# Shaping a minibinder against arsenate reductase

A lone cysteine sits in a surface loop of arsenate reductase from Paracoccaceae, with an arginine just before it and a glycine just after. This loop and its surroundings were the site for a helical minibinder of 74 residues. The structures and binding effects described here were all computed, and none was measured.

Target sequence: MAEVTIWHNPRCGKSRATLALLTERGIVPEVRLYLEAPPTRAELEEVLRKLGQPAAALVRWKEAGVPEGLTPEAPEAAILDALVAHPRLIERPVVIRADKARIGRPPEAVAEIL

Starting binder sequence: SHYRRRLRRMTEEFFRENPDAIRRMIRYVRRGQAQRFLEEVAERYFDSDEEQFLDILEFHLREHGLERYIRFFR

Predicted structure:
């Protein structure tokens, strides 16, 4: 089985539920506490390729820390700049397996790549 | 600042709609259930984003002289 990584936040119910789903399936993922070890720009770009989604899909838009004037319609580069500068904006959990990724919202969505 | 203004607005909206939330928080804390309170509110109102609600709760507690309760959530 290809290695599985989860970008995990223990203070997020969806992130905990997704980790539990992986465990229930006998998967022991590499757990990345991305707020303590923030992703680089290159890592974010790779995750977005694996998600097959624009950077806007990875932003927690209700977060109070979203920079003034930043919207989902902003250029990809500007949204990536914000995610690099403010890791709290990164939507979680992100589950990564081989060349694919899924956001665990709902947690069951990650089953698509397991 | 922009961040602080947004946080204040979100905080005011939540507590206007949930006037008993602090009384409920205190009851949960006294029972050793602070984490359960955080989880229940986040699930119901914040798409299970406990961090978002915690920011709102901490802001409110500080504004109202209740910062002694913050330690039960951090």
């Amino acid at each position: 089985m290809a290695e599985v990584t989860i970008w995990h936040n223990p203070r997020c119910g969806k992130s905990r539920a997704t980790l539990a789903l992986l465990t229930e399936r006998g998967i022991v993922p590499e757990v990345r506490l991305y707020l303590e070890a923030p992703p680089t720009r290159a890592e974010l770009e790779e995750v977005l390729r694996k998600l097959g989604q624009p950077a806007a899909a990875l932003v927690r838009w209700k977060e109070a820390g979203v920079p003034e004037g930043l919207t989902p319609e902003a250029p990809e580069a500007a949204i990536l700049d914000a995610l690099v500068a403010h890791p709290r904006l990164i939507e979680r959990p992100v589950v990564i397996r081989a060349d694919k990724a899924r956001i665990g919202r709902p947690p069951e969505a990650v089953a698509e790549i397991l | 600042s922009h961040y602080r203004r947004r946080l204040r607005r979100m905080t005011e909206e939540f507590f206007r709609e949930n006037p008993d939330a602090i009384r409920r928080m205190i009851r949960y804390v006294r029972r050793g259930q602070a984490q359960r309170f955080l989880e229940e509110v986040a699930e119901r109102y914040f798409d299970s984003d406990e961090e978002q609600f915690l920011d709102i709760l901490e802001f409110h507690l500080r504004e109202h002289g209740l910062e002694r309760y913050i330690r039960f959530f951090r």

Around target Cys12 lay many basic residues: Arg11, Lys14, Arg16, Arg60, Lys62, Arg88, Arg92 and Arg105. The binder faced them chiefly with the loop and helix running from Asp47 to Asp55, while its first helix rested against target Ala64, Gly65, Val66 and Glu68. Each design below made a few swaps in the binder and was compared with the parent, meaning the best design up to that point.

## Q35E, S48D and E51D

For binding to the target, Q35E, S48D and E51D were predicted to be highly beneficial. In the binder's third helix, Gln35 had only grazed target Arg11 and Arg16, whereas Glu35 formed a salt bridge with Arg11. In the loop, Asp48 kept serine's backbone hydrogen bond to target Gly13 and replaced its hydrogen bond to Lys14 with a salt bridge. In the fourth helix, the shorter Asp51 gave up resting against target Arg11, kept Asn9 and Arg92, and added a salt bridge to Arg60.

Closer pairing of acids with this basic surface probably explained the gain, though no single swap could be credited. This design became the parent.

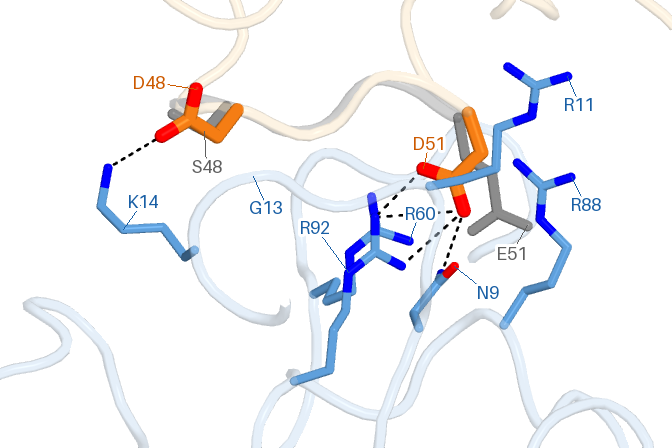
E51D and S48D among target Asn9, Arg11, Gly13, Lys14, Arg60 and Arg92, with old side chains in gray, new ones in orange and target residues in blue. Here and below, any dashes link polar atoms that lie close in one sampled model; the text counts only contacts that most of the models share.

## D47E, D51E and L54M

Against the target, D47E, D51E and L54M made for a much worse predicted binder, one that could not be placed reliably. In the parent, Asp47 had paired with target Lys14 and Arg105, and Leu54 had brushed Arg11. Both acid swaps kept the charge but added a methylene group, which may have pushed the carboxylates past their partners. The parent was retained.

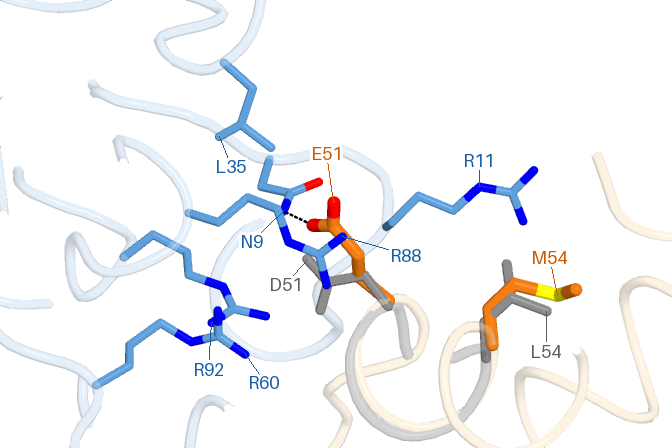
D51E and L54M near target Asn9, Arg11, Arg60, Arg88 and Arg92.

## A21V and D55E

On this prediction, A21V and D55E would make binding weaker. Binder position 21, in the second helix, had no lasting contact with the target as either residue. Glu55, like Asp55, formed a salt bridge with target Arg88 while lying close to the similarly charged Glu63. These unchanged contacts did not explain the loss, and neither swap was kept.

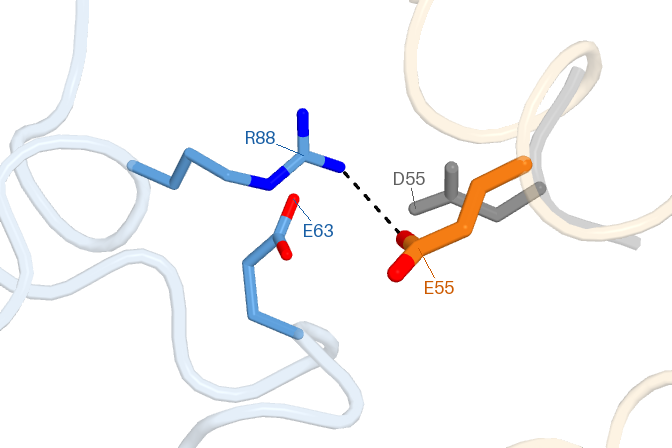
D55E beside target Glu63 and Arg88.

## R6E, D49N and F73N

Predicted affinity after R6E, D49N and F73N stood far below that of the parent, and the binding position became uncertain. Binder Arg6 had donated hydrogen bonds to the backbone of target Trp61 and Glu63, which glutamate cannot do. Asp49 had paired with target Arg60, Arg92 and Arg105, a role that a neutral amide would fill poorly. Phe73 had bonded to target Arg11 through its backbone, so the cost of changing its side chain was less clear.

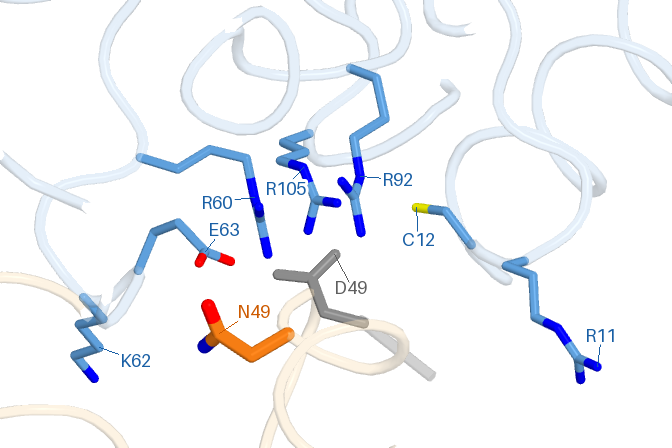
D49N laid onto the parent's pose, near target Arg60, Lys62, Arg92 and Arg105.

## D48Q and D55N

The computed effect of D48Q and D55N was strongly unfavorable for binding, and no dependable model of the complex emerged. Binder Asp48 had paired with target Lys14, and Asp55 with target Arg88. Amides can form hydrogen bonds but not salt bridges, so lost charge attraction was a plausible cause.

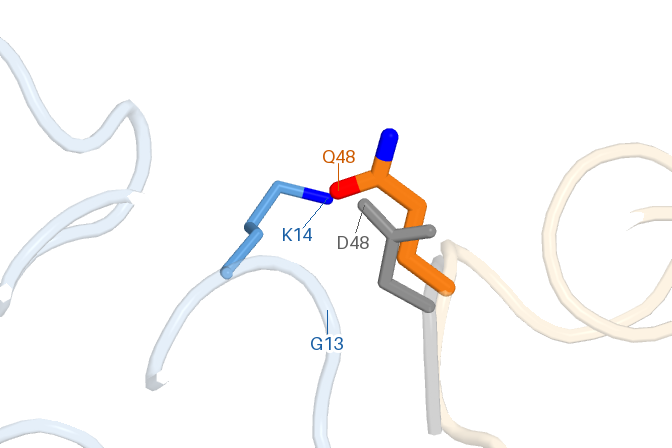
D48Q beside target Gly13 and Lys14.

## R5Y, D49E and L54R

R5Y, D49E and L54R were predicted to be highly detrimental to binding, leaving the binder without a settled position. Its Arg5 had made no regular contact with the target. Glu49 kept the charge of Asp49 but may have been too long for the cluster of target arginines. Arg54 put a positive charge where leucine had skimmed target Arg11, inviting repulsion.

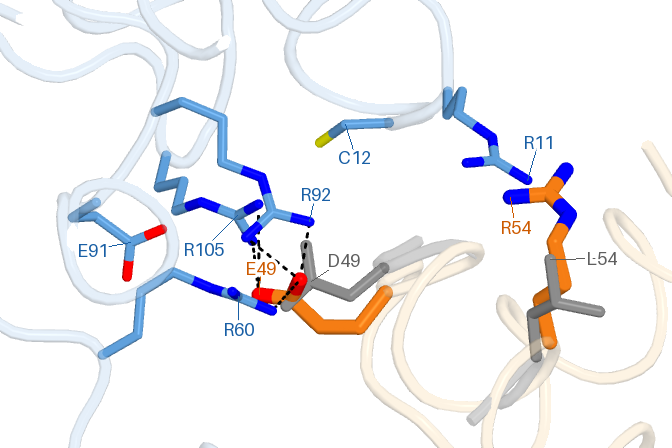
D49E and L54R near target Arg11, Arg60, Arg92 and Arg105.

## Y3Q, E39L and D49F

Y3Q, E39L and D49F made for a far poorer binder in the model, with no trustworthy placement. Binder Tyr3 had laid its ring against target Ala64 and Gly65, while Glu39 had only just reached target Arg16. Phe49 offered a bulky, uncharged ring to the arginines that Asp49 had paired with. That seemed the harshest mismatch, although it was not tested alone.

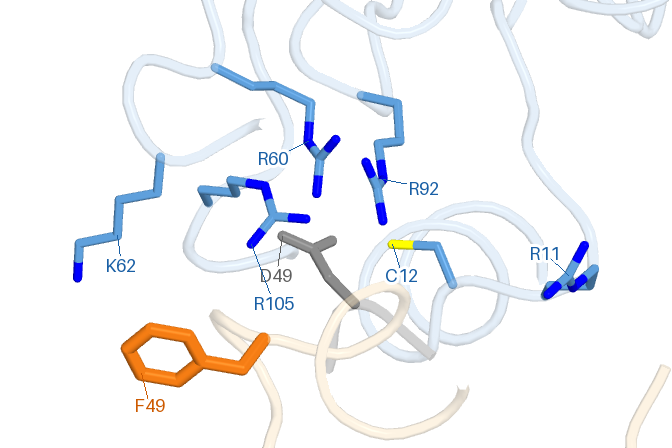
D49F among target Arg60, Lys62, Arg92 and Arg105.

## E50D, D51E and R68E

By the computation, E50D, D51E and R68E would make binding much weaker. Binder Asp50 kept glutamate's contacts with target Arg11 and Arg16, and binder position 68 stayed clear of the target. Glu51 still bonded to target Asn9, but traded the Arg60 and Arg92 salt bridges for one with Arg88 and settled against Arg11. Binder Arg6 also gained hydrogen bonds to the backbone of target Ala64 and Val66. The new contacts apparently did not make up for what was disturbed.

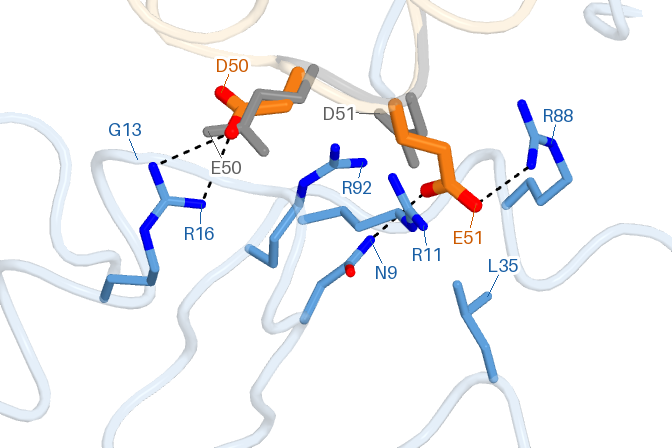
D51E and E50D near target Asn9, Arg11, Arg16, Arg88 and Arg92.

## L7F, E35G and D51N

After L7F, E35G and D51N, expected affinity fell well below the parent's. Binder Phe7 lost leucine's contact with target Ala64, and Gly35 lost the salt bridge to target Arg11. Asn51 merely leaned on that arginine, giving up target Asn9, Arg60 and Arg92.

Other contacts shifted too. Binder Asp47 lost target Lys14 and approached the negative Glu91, while binder Gln52 switched from the backbone of target Lys62 to Glu63. Removing acidic anchors may have let the whole interface slip.

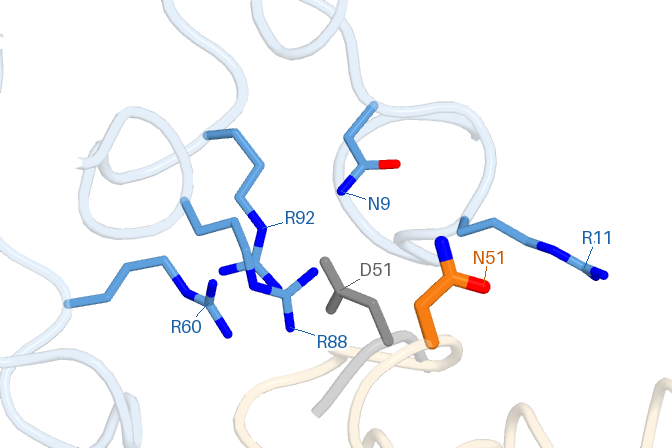
D51N among target Asn9, Arg11, Arg60, Arg88 and Arg92.

## D48K, D51I and Q52A

The predicted effect of D48K, D51I and Q52A on binding was sharply unfavorable, and the model found no convincing arrangement. Lys48 reversed the charge facing target Lys14. Ile51 had no polar group for target Asn9, Arg60 or Arg92, and Ala52 could not make glutamine's hydrogen bond to the backbone of target Lys62. Any of these could have contributed.

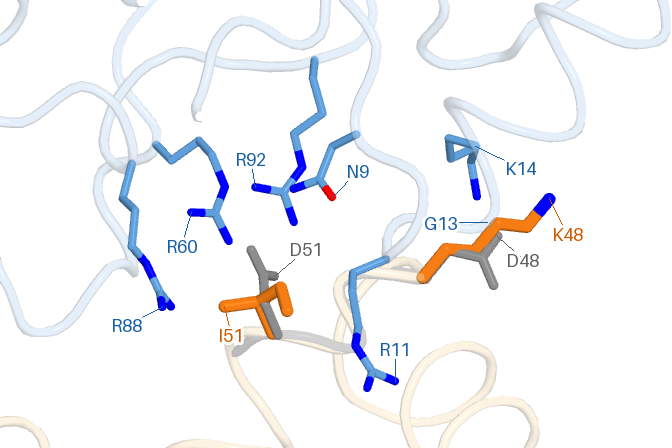
D51I and D48K laid onto the parent's pose, near target Asn9, Gly13, Lys14, Arg60 and Arg92.

## R6M, E35Q and D48E

For modelled binding, R6M, E35Q and D48E were very detrimental, and the docking was unreliable. Met6 lacked arginine's hydrogen-bond donors for the target backbone, and Gln35 removed the charge that had paired with target Arg11. Glu48 remained acidic, but its extra length may have fitted poorly against target Gly13 and Lys14.

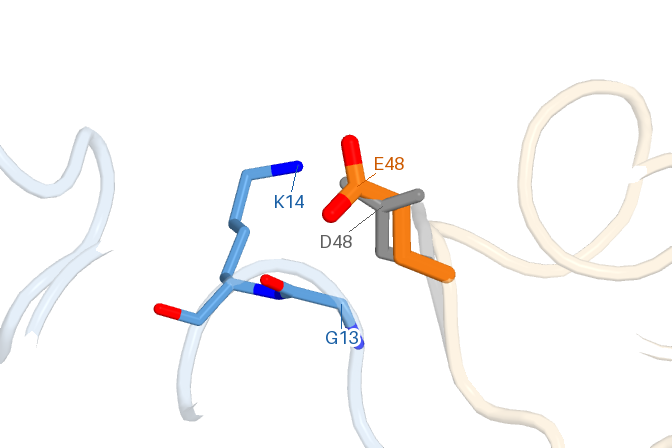
D48E beside target Gly13 and Lys14.

## R6I and D48Y

R6I and D48Y gave a much worse predicted binder, whose position on the target was unresolved. Ile6 could not reproduce arginine's bonds to the backbone of target Trp61 and Glu63. Tyr48 removed the charge facing target Lys14 and put a large ring where the two backbones met. Only the small serine and aspartate had so far given a well-defined complex at position 48, which suggested limited room.

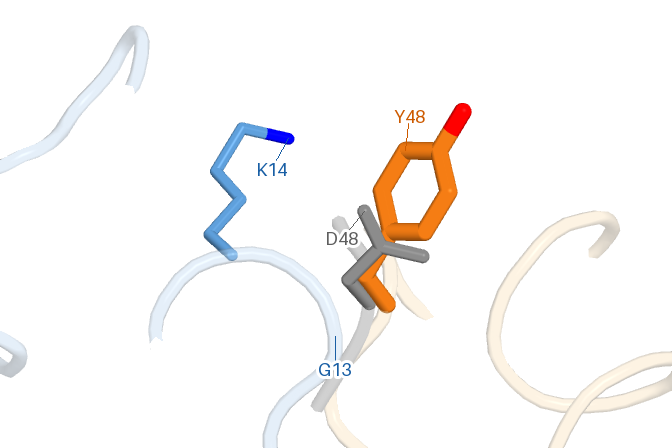
D48Y beside target Gly13 and Lys14.

## R24L and D51E

On this prediction, R24L and D51E would weaken binding greatly. Binder position 24 was out of steady contact before and after. Glu51 kept the hydrogen bond to target Asn9 but lost the salt bridges to Arg60 and Arg92, while binder Glu50 gained one with target Arg11. This was the clearest hint that side-chain length mattered at position 51, though R24L might have affected the binder's own fold.

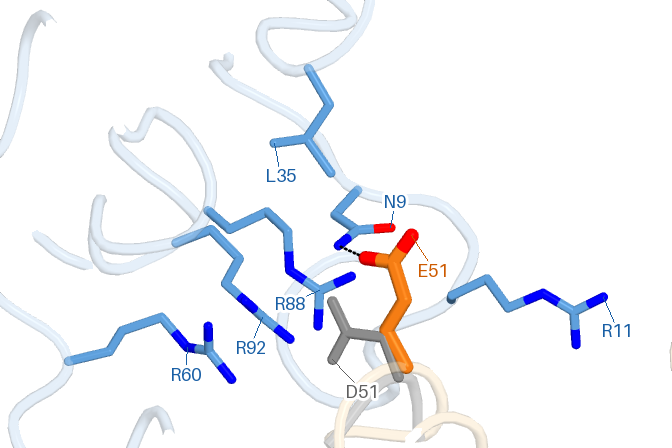
D51E among target Asn9, Arg11, Arg60, Arg88 and Arg92.

## L7Y, E35D and Q52Y

Computed affinity after L7Y, E35D and Q52Y lay far beneath the parent's, with no secure placement of the binder. Its Leu7 had rested on target Ala64, and its Gln52 had bonded to the backbone of target Lys62. Tyrosine may have been too bulky at either position. Asp35 may have been too short for target Arg11, so shortening an acid was no general recipe.

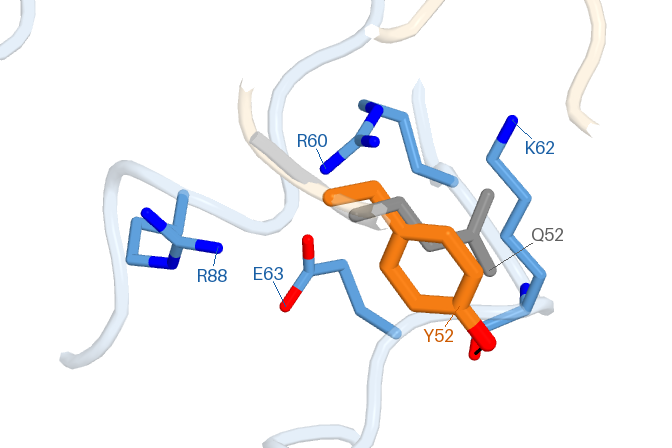
Q52Y near target Arg60, Lys62, Glu63 and Arg88.

## D48Q and E50Q

In the model, D48Q and E50Q had a strongly unfavorable effect on binding and left the complex ill defined. Binder Asp48 and Glu50 had gripped the cysteine loop through backbone hydrogen bonds to target Gly13 and Arg11, backed by salt bridges to Lys14 and Arg16. Glutamine could in principle keep the backbone bonds, so the result suggested that they needed the support of charge.

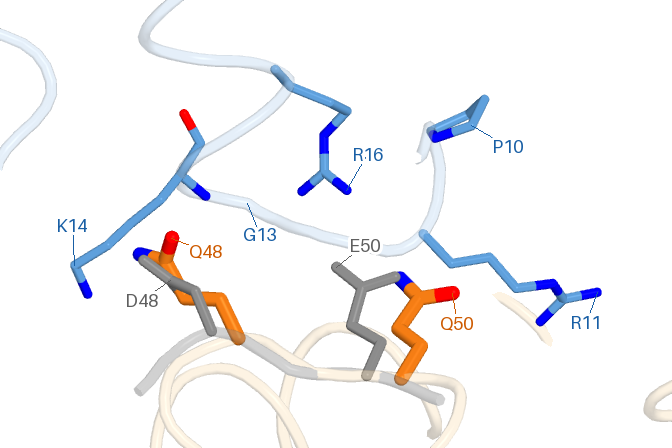
D48Q and E50Q near target Arg11, Gly13, Lys14 and Arg16.

## H2N, D51E and L54F

H2N, D51E and L54F were expected to be highly detrimental to binding, and no credible pose was found. Asn2 removed the binder ring that had rested on target Glu68, and Phe54 added bulk near target Arg11. Glu51 again lengthened the acid that had paired with target Arg60 and Arg92. Every design restoring it had fared much worse, though always with other swaps present.

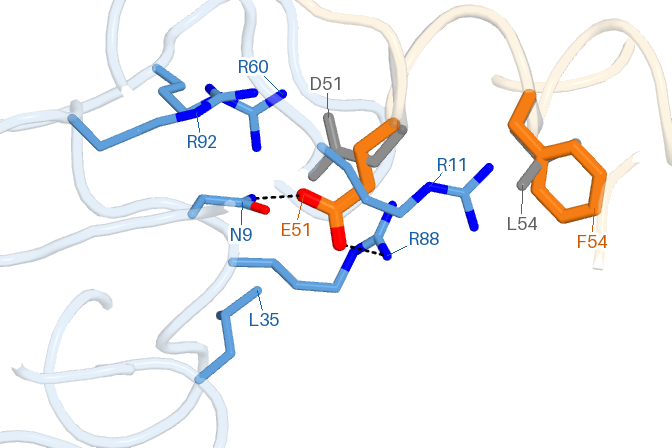
D51E and L54F near target Asn9, Arg11, Arg60, Arg88 and Arg92.

## E39I and A42G

Against the target, E39I and A42G made for a better predicted binder. Both lay in the binder's third helix. Glu39 had paired with target Arg16 in the starting design but only grazed it in the parent, as Ile39 now did. Position 42 had no persistent contact either way. Binder Glu50, however, gained a hydrogen bond to the backbone of target Gly13, so the swaps may have helped indirectly by letting the binder sit differently. This design became the parent.

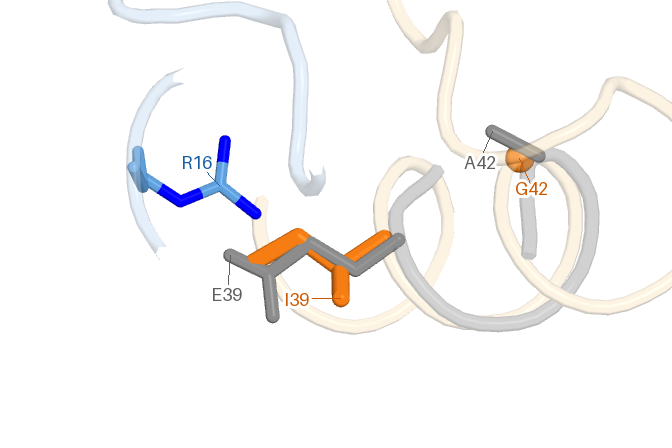
E39I and A42G with target Arg16.

## L7A and D49Q

According to the model, L7A and D49Q would make binding far weaker, and the binder's placement was again doubtful. Ala7 shortened the side chain that had reached target Ala64. In the new parent, Asp49 had paired with target Lys62 as well as Arg60, Arg92 and Arg105. Glutamine was both longer and neutral, and so probably suited this cluster poorly. The parent was retained.

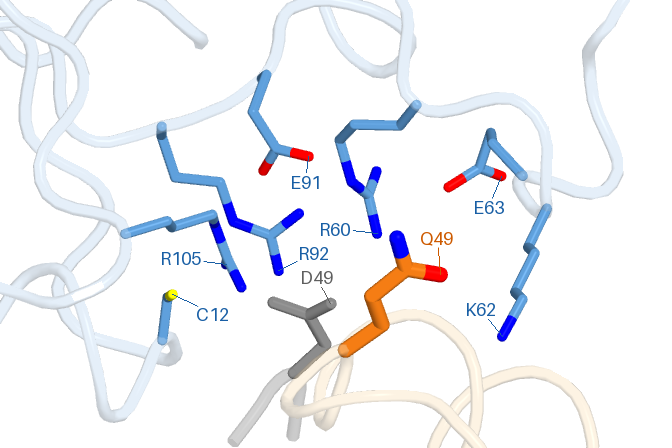
D49Q among target Arg60, Lys62, Arg92 and Arg105.

## D20E, A21V and R36P

Predicted affinity after D20E, A21V and R36P stood above that of the parent. None of these positions, in the binder's second and third helices, made steady contact with the target before or after, so the contacts did not explain the gain. A21V had earlier appeared in a weaker design alongside D55E, a reminder that a grouped result says little about each member. All three swaps were kept.

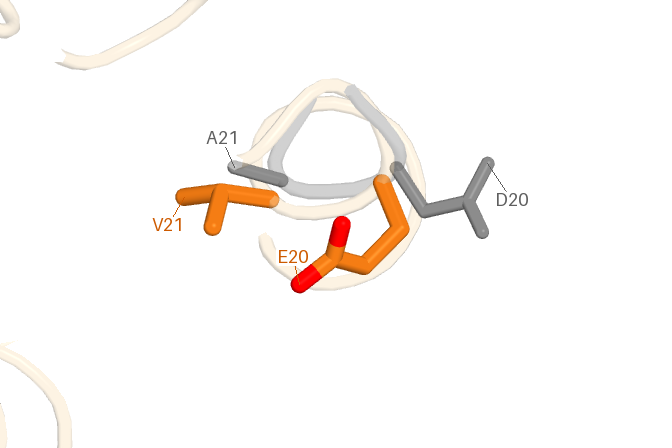
D20E and A21V, with no target residue close enough to be drawn.

## The resulting binder

That last design was the best overall. It carried D20E, A21V, Q35E, R36P, E39I, A42G, S48D and E51D, had a confidently modelled interface, and was predicted to bind far better than the starting design.

Final binder sequence: SHYRRRLRRMTEEFFRENPEVIRRMIRYVRRGQAEPFLIEVGERYFDDDEDQFLDILEFHLREHGLERYIRFFR

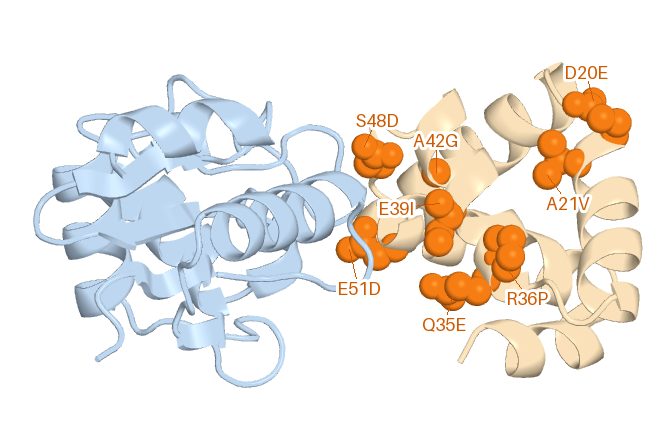
The whole final complex, with the target in pale blue, the binder in pale orange and side chains that differ from the start as orange spheres.

## What this target wants from a binder

The predictions favored an unbroken acidic stretch at binder positions 47 to 51, with side chains of particular lengths. In the final model, Asp47 paired with target Lys14 and Arg105, Asp48 with Lys14, and Asp49 with Arg60, Lys62, Arg92 and Arg105. Binder Glu50 paired with target Arg16 and bonded to the backbone of Arg11, Cys12 and Gly13. Binder Asp51 held target Asn9 and Arg92, and now paired with Arg88 in place of Arg60.

Around this core, the models favored Glu35 for target Arg11, Gln52 for the backbone of target Lys62, and Asp55 for target Arg88. In the binder's first helix, they favored Arg6 as a donor to the target backbone, with Tyr3, Leu7 and Met10 covering target Ala64. An acid was dispensable at position 39, on the rim.

The predictions argued against neutralizing or reversing the core charges, changing the length of those acids, putting aromatic rings at positions 48, 49 or 52, and replacing Arg6 or Leu7. Because the swaps came in groups, these preferences were inferred from recurring patterns, and the strongest pointed to short aspartates at positions 48, 49 and 51.